Side-chain replacements in a nanobody against an Oceanobacter cytochrome c

The nanobody covered a largely helical surface of cytochrome c from an unclassified Oceanobacter. Alanine, valine and leucine side chains formed a low nonpolar patch there, bordered by charged residues and a short loop. All structures and outcomes below came from a prediction model, and real binding may differ.

Target sequence, possibly a single domain: MKHLIVLFLLAASAATYAEHPAVEQRQQLFEEIEEQTDYLEQSVDDEHWSEVETTALKLDQQVQRLLTLFPPESSGEGRSRKAVWRHWDAFERDMMSWQMAYRDIAAAAVAEVSNEDALDQITSACRSCHRKYRSLW

Starting nanobody: QVQLVESGGGLVQAGGTLKLSCAASGSISSFNLMAWYRQAPGKQRELVASIYSGGRTIYADSVKGRFTISKDNAENTLYLRMNSLKPEDTAVYYCKAVRLNTDYFDAYWGQGTQVTVSS

Backbone model:
Amino acid sequence: MKHLIVLFLLAASAATYAEHPAVEQRQQLFEEIEEQTDYLEQSVDDEHWSEVETTALKLDQQVQRLLTLFPPESSGEGRSRKAVWRHWDAFERDMMSWQMAYRDIAAAAVAEVSNEDALDQITSACRSCHRKYRSLW
Amino acid sequence: QVQLVESGGGLVQAGGTLKLSCAASGSISSFNLMAWYRQAPGKQRELVASIYSGGRTIYADSVKGRFTISKDNAENTLYLRMNSLKPEDTAVYYCKAVRLNTDYFDAYWGQGTQVTVSS
Repeated sequence: MKHLIVLFLLAASAATYAEHPAVEQRQQLFEEIEEQTDYLEQSVDDEHWSEVETTALKLDQQVQRLLTLFPPESSGEGRSRKAVWRHWDAFERDMMSWQMAYRDIAAAAVAEVSNEDALDQITSACRSCHRKYRSLW
Repeated sequence: QVQLVESGGGLVQAGGTLKLSCAASGSISSFNLMAWYRQAPGKQRELVASIYSGGRTIYADSVKGRFTISKDNAENTLYLRMNSLKPEDTAVYYCKAVRLNTDYFDAYWGQGTQVTVSS
């Protein structure tokens, strides 16, 4: 009876305390976005405009997907994640502004120019997101 | 398909002003980029000015401070106001529009309008 209780408690503890799948998914996606943003910036410096366009449009879609990885059921995960849900309208506006910057970089690549304000905006967005919503990513 | 029709070109004396228009056959609020290009005879087409959906504008160094790009979403029209015109501004001016379609851009070009600046 004591051994069956321990096995049930371990299984229940694992199921009860397991992070919502969205937590790992948003951590992985954020890391991918950071890596692809570094690649984007290098592609701009190299004036590889087709690569800039493709990468920036991919990043726009990755940020859009990231926004779907904050279901209310995951709000108990880390302290900074509750701030995301408490200030959802502000968080959503910040993410949409981030997407706009990637879209502007991609459109500028079609014109074969660098959009330095949009590049500065994505750098600012990364820092701001870490400051406001930082957690156990 | 979106059609772009330029107008407002012509002959002007150096130091003069022109305002180019680019009328779109549909809503311009969906475009991520609208731009003016120009091509002088025997030269490559070059970007003059661009305007982005967020309202940011970018100018070629050769026209910065003299030209102003703007748009009117209600009239579906892109503008280029050209002040302090120089003979070297003589070219055919083209309107371009770029729209995101899921994961790629569609691009549209007008047929151009001639600008001639006499000395």

Residues were numbered sequentially along each chain, without an antibody numbering scheme. Each mutant was made from, and compared with, the best design so far, called the incumbent. All replacements were in the binder.

1. S53I, in CDR2, was computed to be strongly unfavorable. The serine had only grazed target M100 and D104, yet with isoleucine no reliable complex was obtained. A branched hydrocarbon may have been poorly suited to a place beside the aspartate. The starting design remained the incumbent.

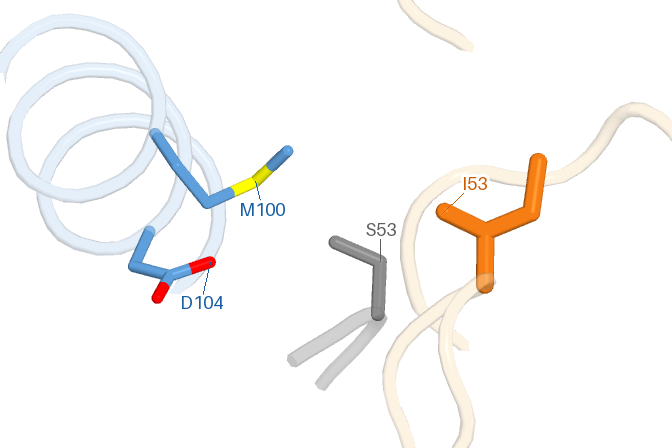
S53I near target M100 and D104, with the old side chain gray, the new one orange and target residues blue. In every panel, a dashed line is a polar contact in that particular model; the text follows the consensus of the predictions, so the two can differ.

2. The pair Y52F (CDR2) and F105V (CDR3) was inferior by the score and was dropped. F52 kept the tyrosine's contacts with target A107 and A108 and added D104. V105 retained target E53 and V110 but lost L57, A106 and A107. That lost packing may have outweighed new contacts from binder L100 to target A106 and the R103 backbone.

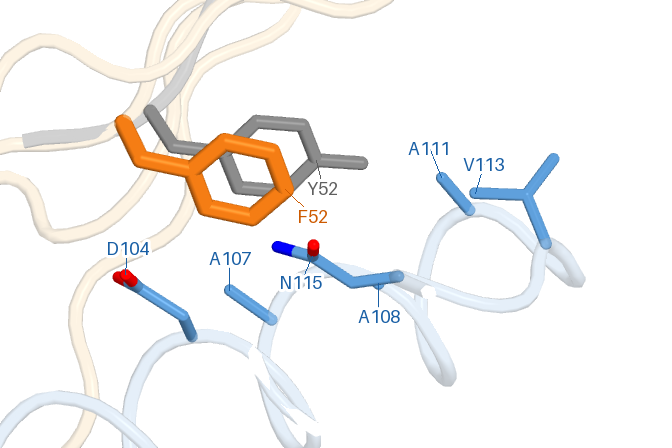
Y52F with target D104, A107, A108, V113 and N115.

3. Y52F, I58V (CDR2) and L100V (CDR3) together gave higher predicted affinity and formed the new incumbent. F52 lay against target A108, V113 and N115, while V58 left N115 and just reached V113. Binder residue 100 moved from target L57 to R103 and A107. Binder N32 gained a hydrogen bond to target D104, and binder F105 left target A106 and A107. The interface had shifted, and no single replacement could be credited.

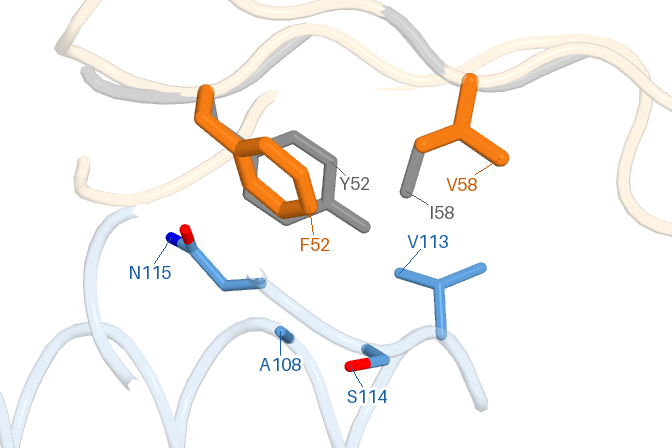
Y52F and I58V near target A108, V113 and N115, with the old binder laid onto the new pose.

4. Combining R56K (CDR2) with V98K and V100T (CDR3) was far inferior by the score, and the incumbent stood. No dependable pose emerged. R56 had formed a salt bridge with target D117, V98 had rested on target A107 and V110, and V100 on R103 and A107. Burying a lysine charge against the nonpolar patch was a plausible cause, though not an isolated one.

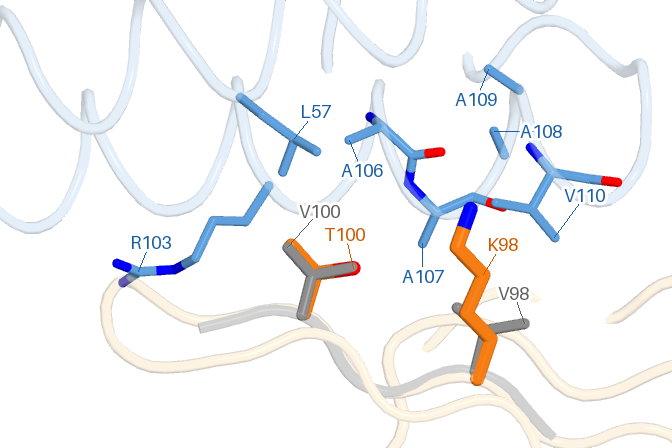
V98K and V100T near target R103, A107 and V110, with the mutant laid onto the earlier pose.

5. L33V (CDR1) with G54N (CDR2) was computed to be favorable, and both were carried forward. V33 touched target A107 and A111, whereas leucine had reached only A111. N54 hydrogen-bonded to target D117, where glycine had made no lasting contact. Binder V58 also settled onto target V113, while binder T102 lost target D60 and Q64. Closer packing, the new hydrogen bond or both could have accounted for the gain.

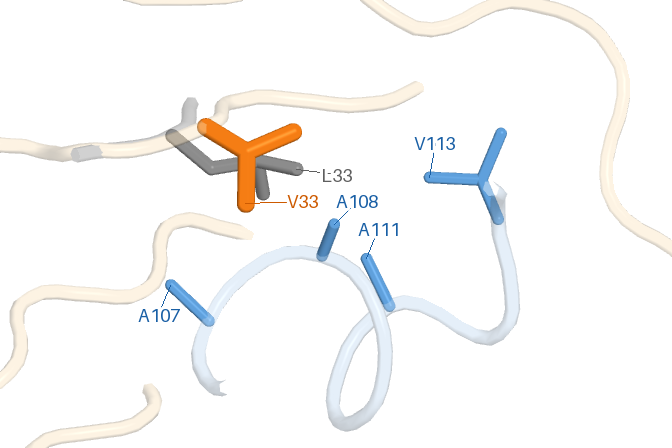
L33V with target A107, A108, A111 and V113.

6. Predicted affinity was lower for S53W with V100N, and neither was kept. W53 lay against target D104 and hydrogen-bonded to it, so this position could hold a large residue. N100 kept target R103 but lost A107, as did binder V33. An amide probably suited the alanine's methyl group less well than valine had.

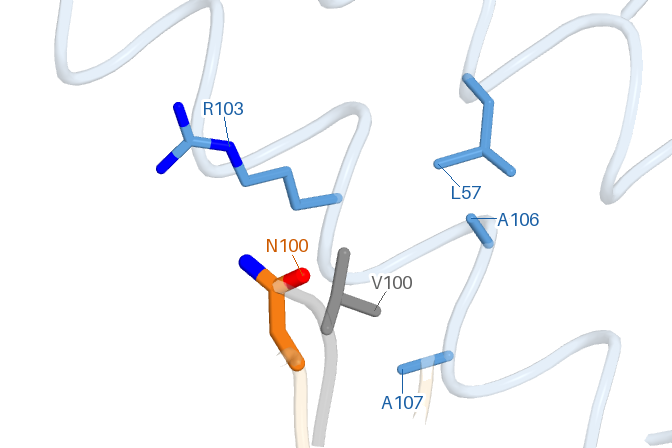
V100N with target L57, R103, A106 and A107.

7. F105V alone was superior by the score and became the incumbent. The phenylalanine had touched target E53, L57 and V110; valine touched only V110, and binder F52 lost target A108. These losses did not explain the gain. The same replacement had been part of the inferior mutant 2, so its effect may have depended on the surrounding residues.

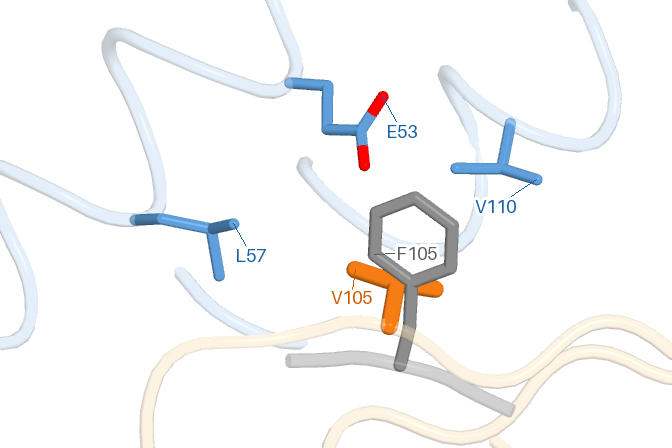
F105V with target E53, L57 and V110.

8. D103A, in CDR3, left predicted affinity essentially unchanged and was not adopted. The aspartate's hydrogen bond to target Q61 gave way to simple contact, and binder V105 lost target V110. The bond apparently contributed little, as is common for polar pairs that water can satisfy equally well.

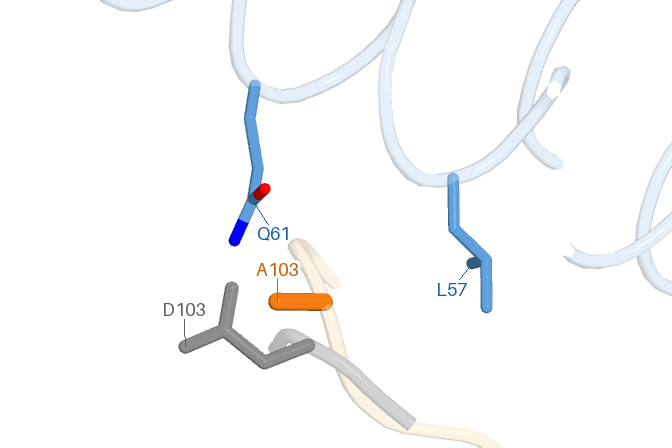
D103A with target L57 and Q61.

9. The combination of V33F, S53N and V105Y was computed to be highly unfavorable and was discarded. The model could not place it with confidence. Aromatic rings had replaced the valines on target A107 and A111 (V33) and V110 (V105), and may have crowded the interface. The effect of N53, near target D104, could not be separated.

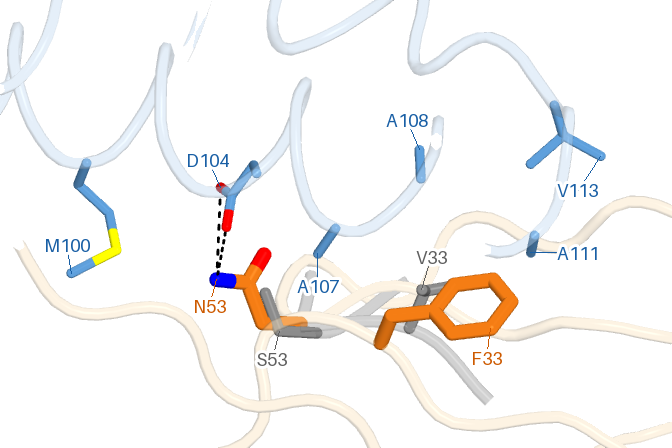
V33F and S53N near target M100, D104, A107 and A111.

10. With F52Q and V105W, predicted affinity fell sharply, leaving the incumbent in place. Again there was no reliable pose. Glutamine removed the ring that had covered target V113 and N115, and tryptophan added bulk where valine had met target V110. Either could have been disruptive.

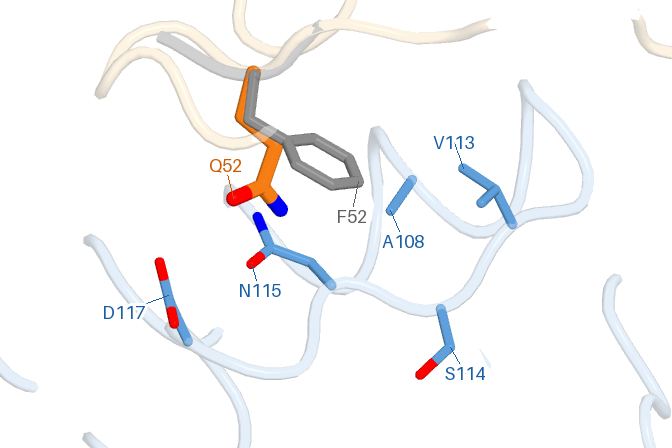
F52Q near target A108, V113 and N115, with the mutant laid onto the earlier pose.

11. S53T was about level with the incumbent by the score and was not retained. Like serine, threonine only brushed target D104, although binder F52 regained target A108. Threonine is branched like the isoleucine of mutant 1, so its smaller size or its hydroxyl may explain why it was tolerated.

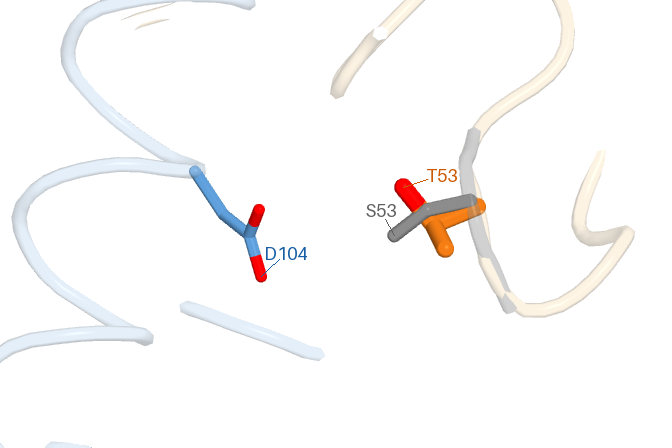
S53T beside target D104.

12. N32T (CDR1), S53E and V98I gave much lower predicted affinity and were rejected. T32 still touched target D104 and A107 but lacked the asparagine's hydrogen bond to D104. E53 made no stable contact and may have been repelled by that same aspartate. I98 added target A111 to A107 and V110, but the extra packing did not rescue the mutant.

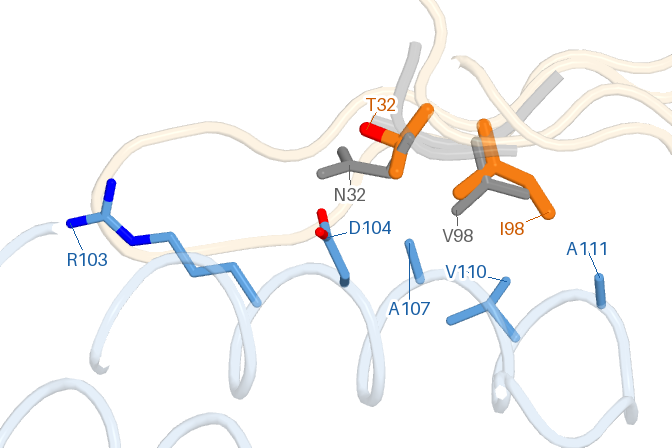
V98I and N32T with target D104, A107, V110 and A111.

13. The mutant carrying N32H, F52V and R56S was markedly inferior by the score and was set aside. H32 added target R103 but lost the hydrogen bond to D104. V52 kept target N115 but not V113, and S56 reduced the salt bridge with target D117 to a hydrogen bond. Binder V58 also lost target V113, and binder V33 traded A111 for A108. Any of these losses could have contributed.

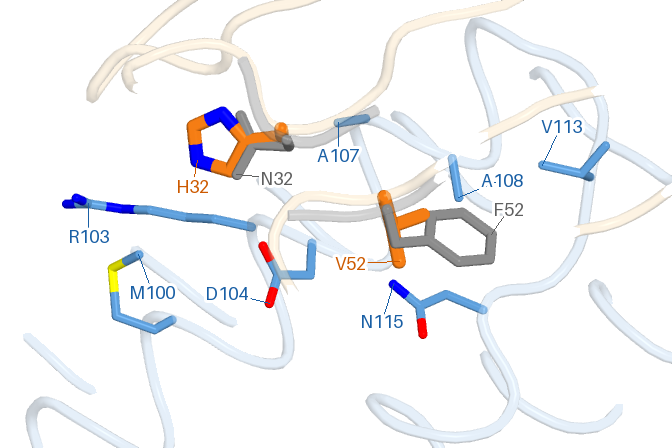
N32H and F52V with target R103, D104, V113 and N115.

14. V98S was computed to be unfavorable, so valine stayed. Its packing against target A107 and V110 was exchanged for a hydrogen bond to the A107 backbone. Binder V100 and V105 rearranged their contacts without making up the difference. This single replacement suggested that nonpolar contact was worth more here than a polar bond.

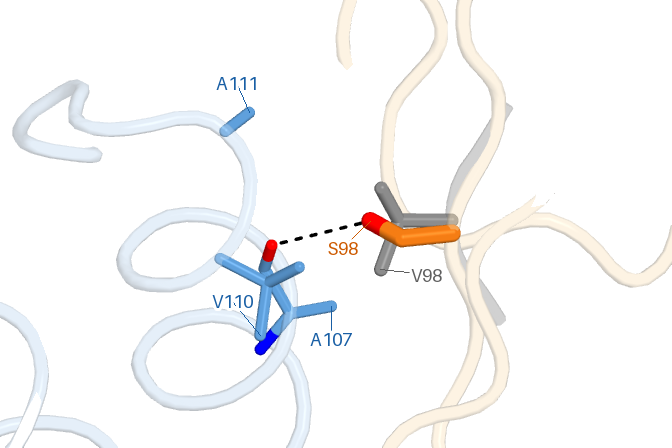
V98S with target A107, V110 and A111.

15. On its own, F52Q lowered predicted affinity greatly and was not kept. Glutamine touched and hydrogen-bonded to target N115, but both it and binder V58 lost contact with target V113. The ring's nonpolar cover of V113 therefore appeared important, consistent with mutants 10 and 13.

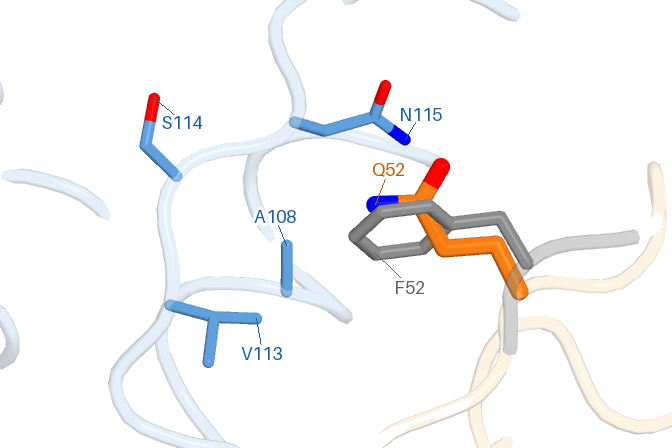
F52Q with target A108, V113, S114 and N115.

16. N32L, V33W and the CDR3 replacement A107V were together computed to be very unfavorable, and the incumbent held. No trustworthy complex was found. Leucine could not reproduce the hydrogen bond from N32 to target D104, and tryptophan was probably too large for the space over target A107 and A111. The binder's own A107 had made only marginal contact with target V110.

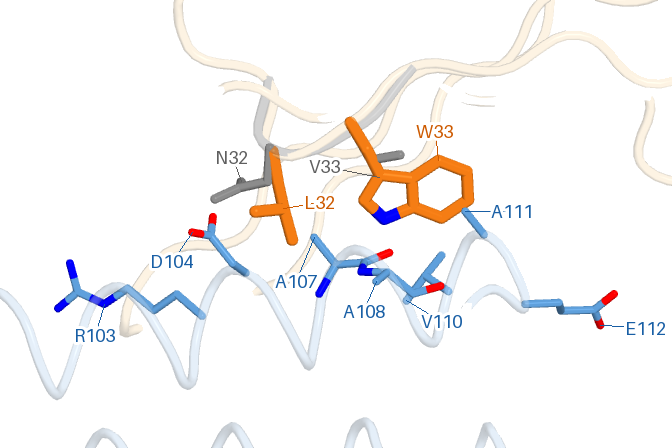
V33W and N32L near target D104, A107 and A111, with the mutant laid onto the earlier pose.

17. V58E with Y104K (CDR3) was computed to be roughly neutral and did not displace the incumbent. E58 gave up the valine's contact with target V113, and neither tyrosine nor lysine at binder position 104 engaged the target steadily. Both charges could presumably face solvent, suggesting that V58 mattered less than F52 in covering V113.

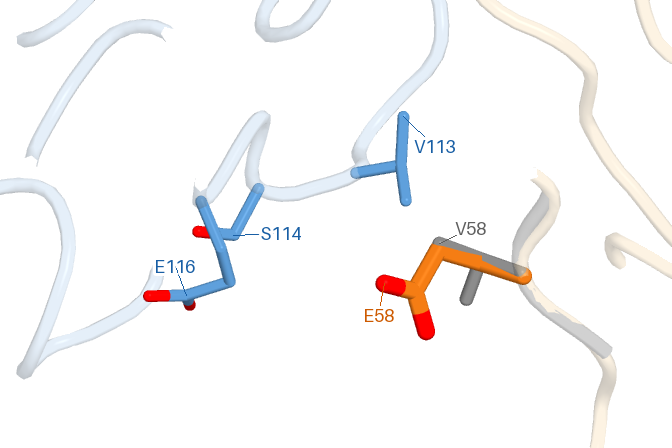
V58E near target V113, S114 and E116.

The best design overall was mutant 7, which carried L33V, Y52F, G54N, I58V, L100V and F105V. It was far superior to the start by the score, and its interface was modelled with confidence.

Final nanobody: QVQLVESGGGLVQAGGTLKLSCAASGSISSFNVMAWYRQAPGKQRELVASIFSNGRTVYADSVKGRFTISKDNAENTLYLRMNSLKPEDTAVYYCKAVRVNTDYVDAYWGQGTQVTVSS

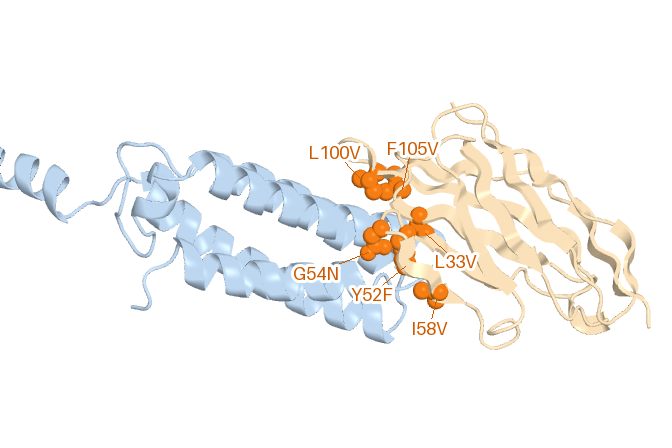
The final complex, with the target pale blue, the binder pale orange and the side chains that differ from the start as orange spheres.

The predictions favored compact nonpolar side chains over the target's helical patch at A106, A107, V110 and A111, supplied by valines at binder positions 33, 98, 100 and 105. At target V113 they favored a phenylalanine at binder position 52, accompanied by framework L47. Around this core, binder N32 hydrogen-bonded to target D104, and binder N54 and R56 paired with target D117, although none was tested alone. Binder Y37 and K96 hydrogen-bonded to the backbone of target A111 and V110 and were never varied. Binder positions 58, 103 and 104 appeared permissive, and 53 was best left as serine or threonine.

The clearest things to avoid, in the predictions, were glutamine at binder position 52, isoleucine at 53 and serine at 98. Combinations that put an aromatic ring at 33 or a polar residue at 100 also fared poorly. On this surface, a new hydrogen bond was not computed to repay the loss of central nonpolar packing.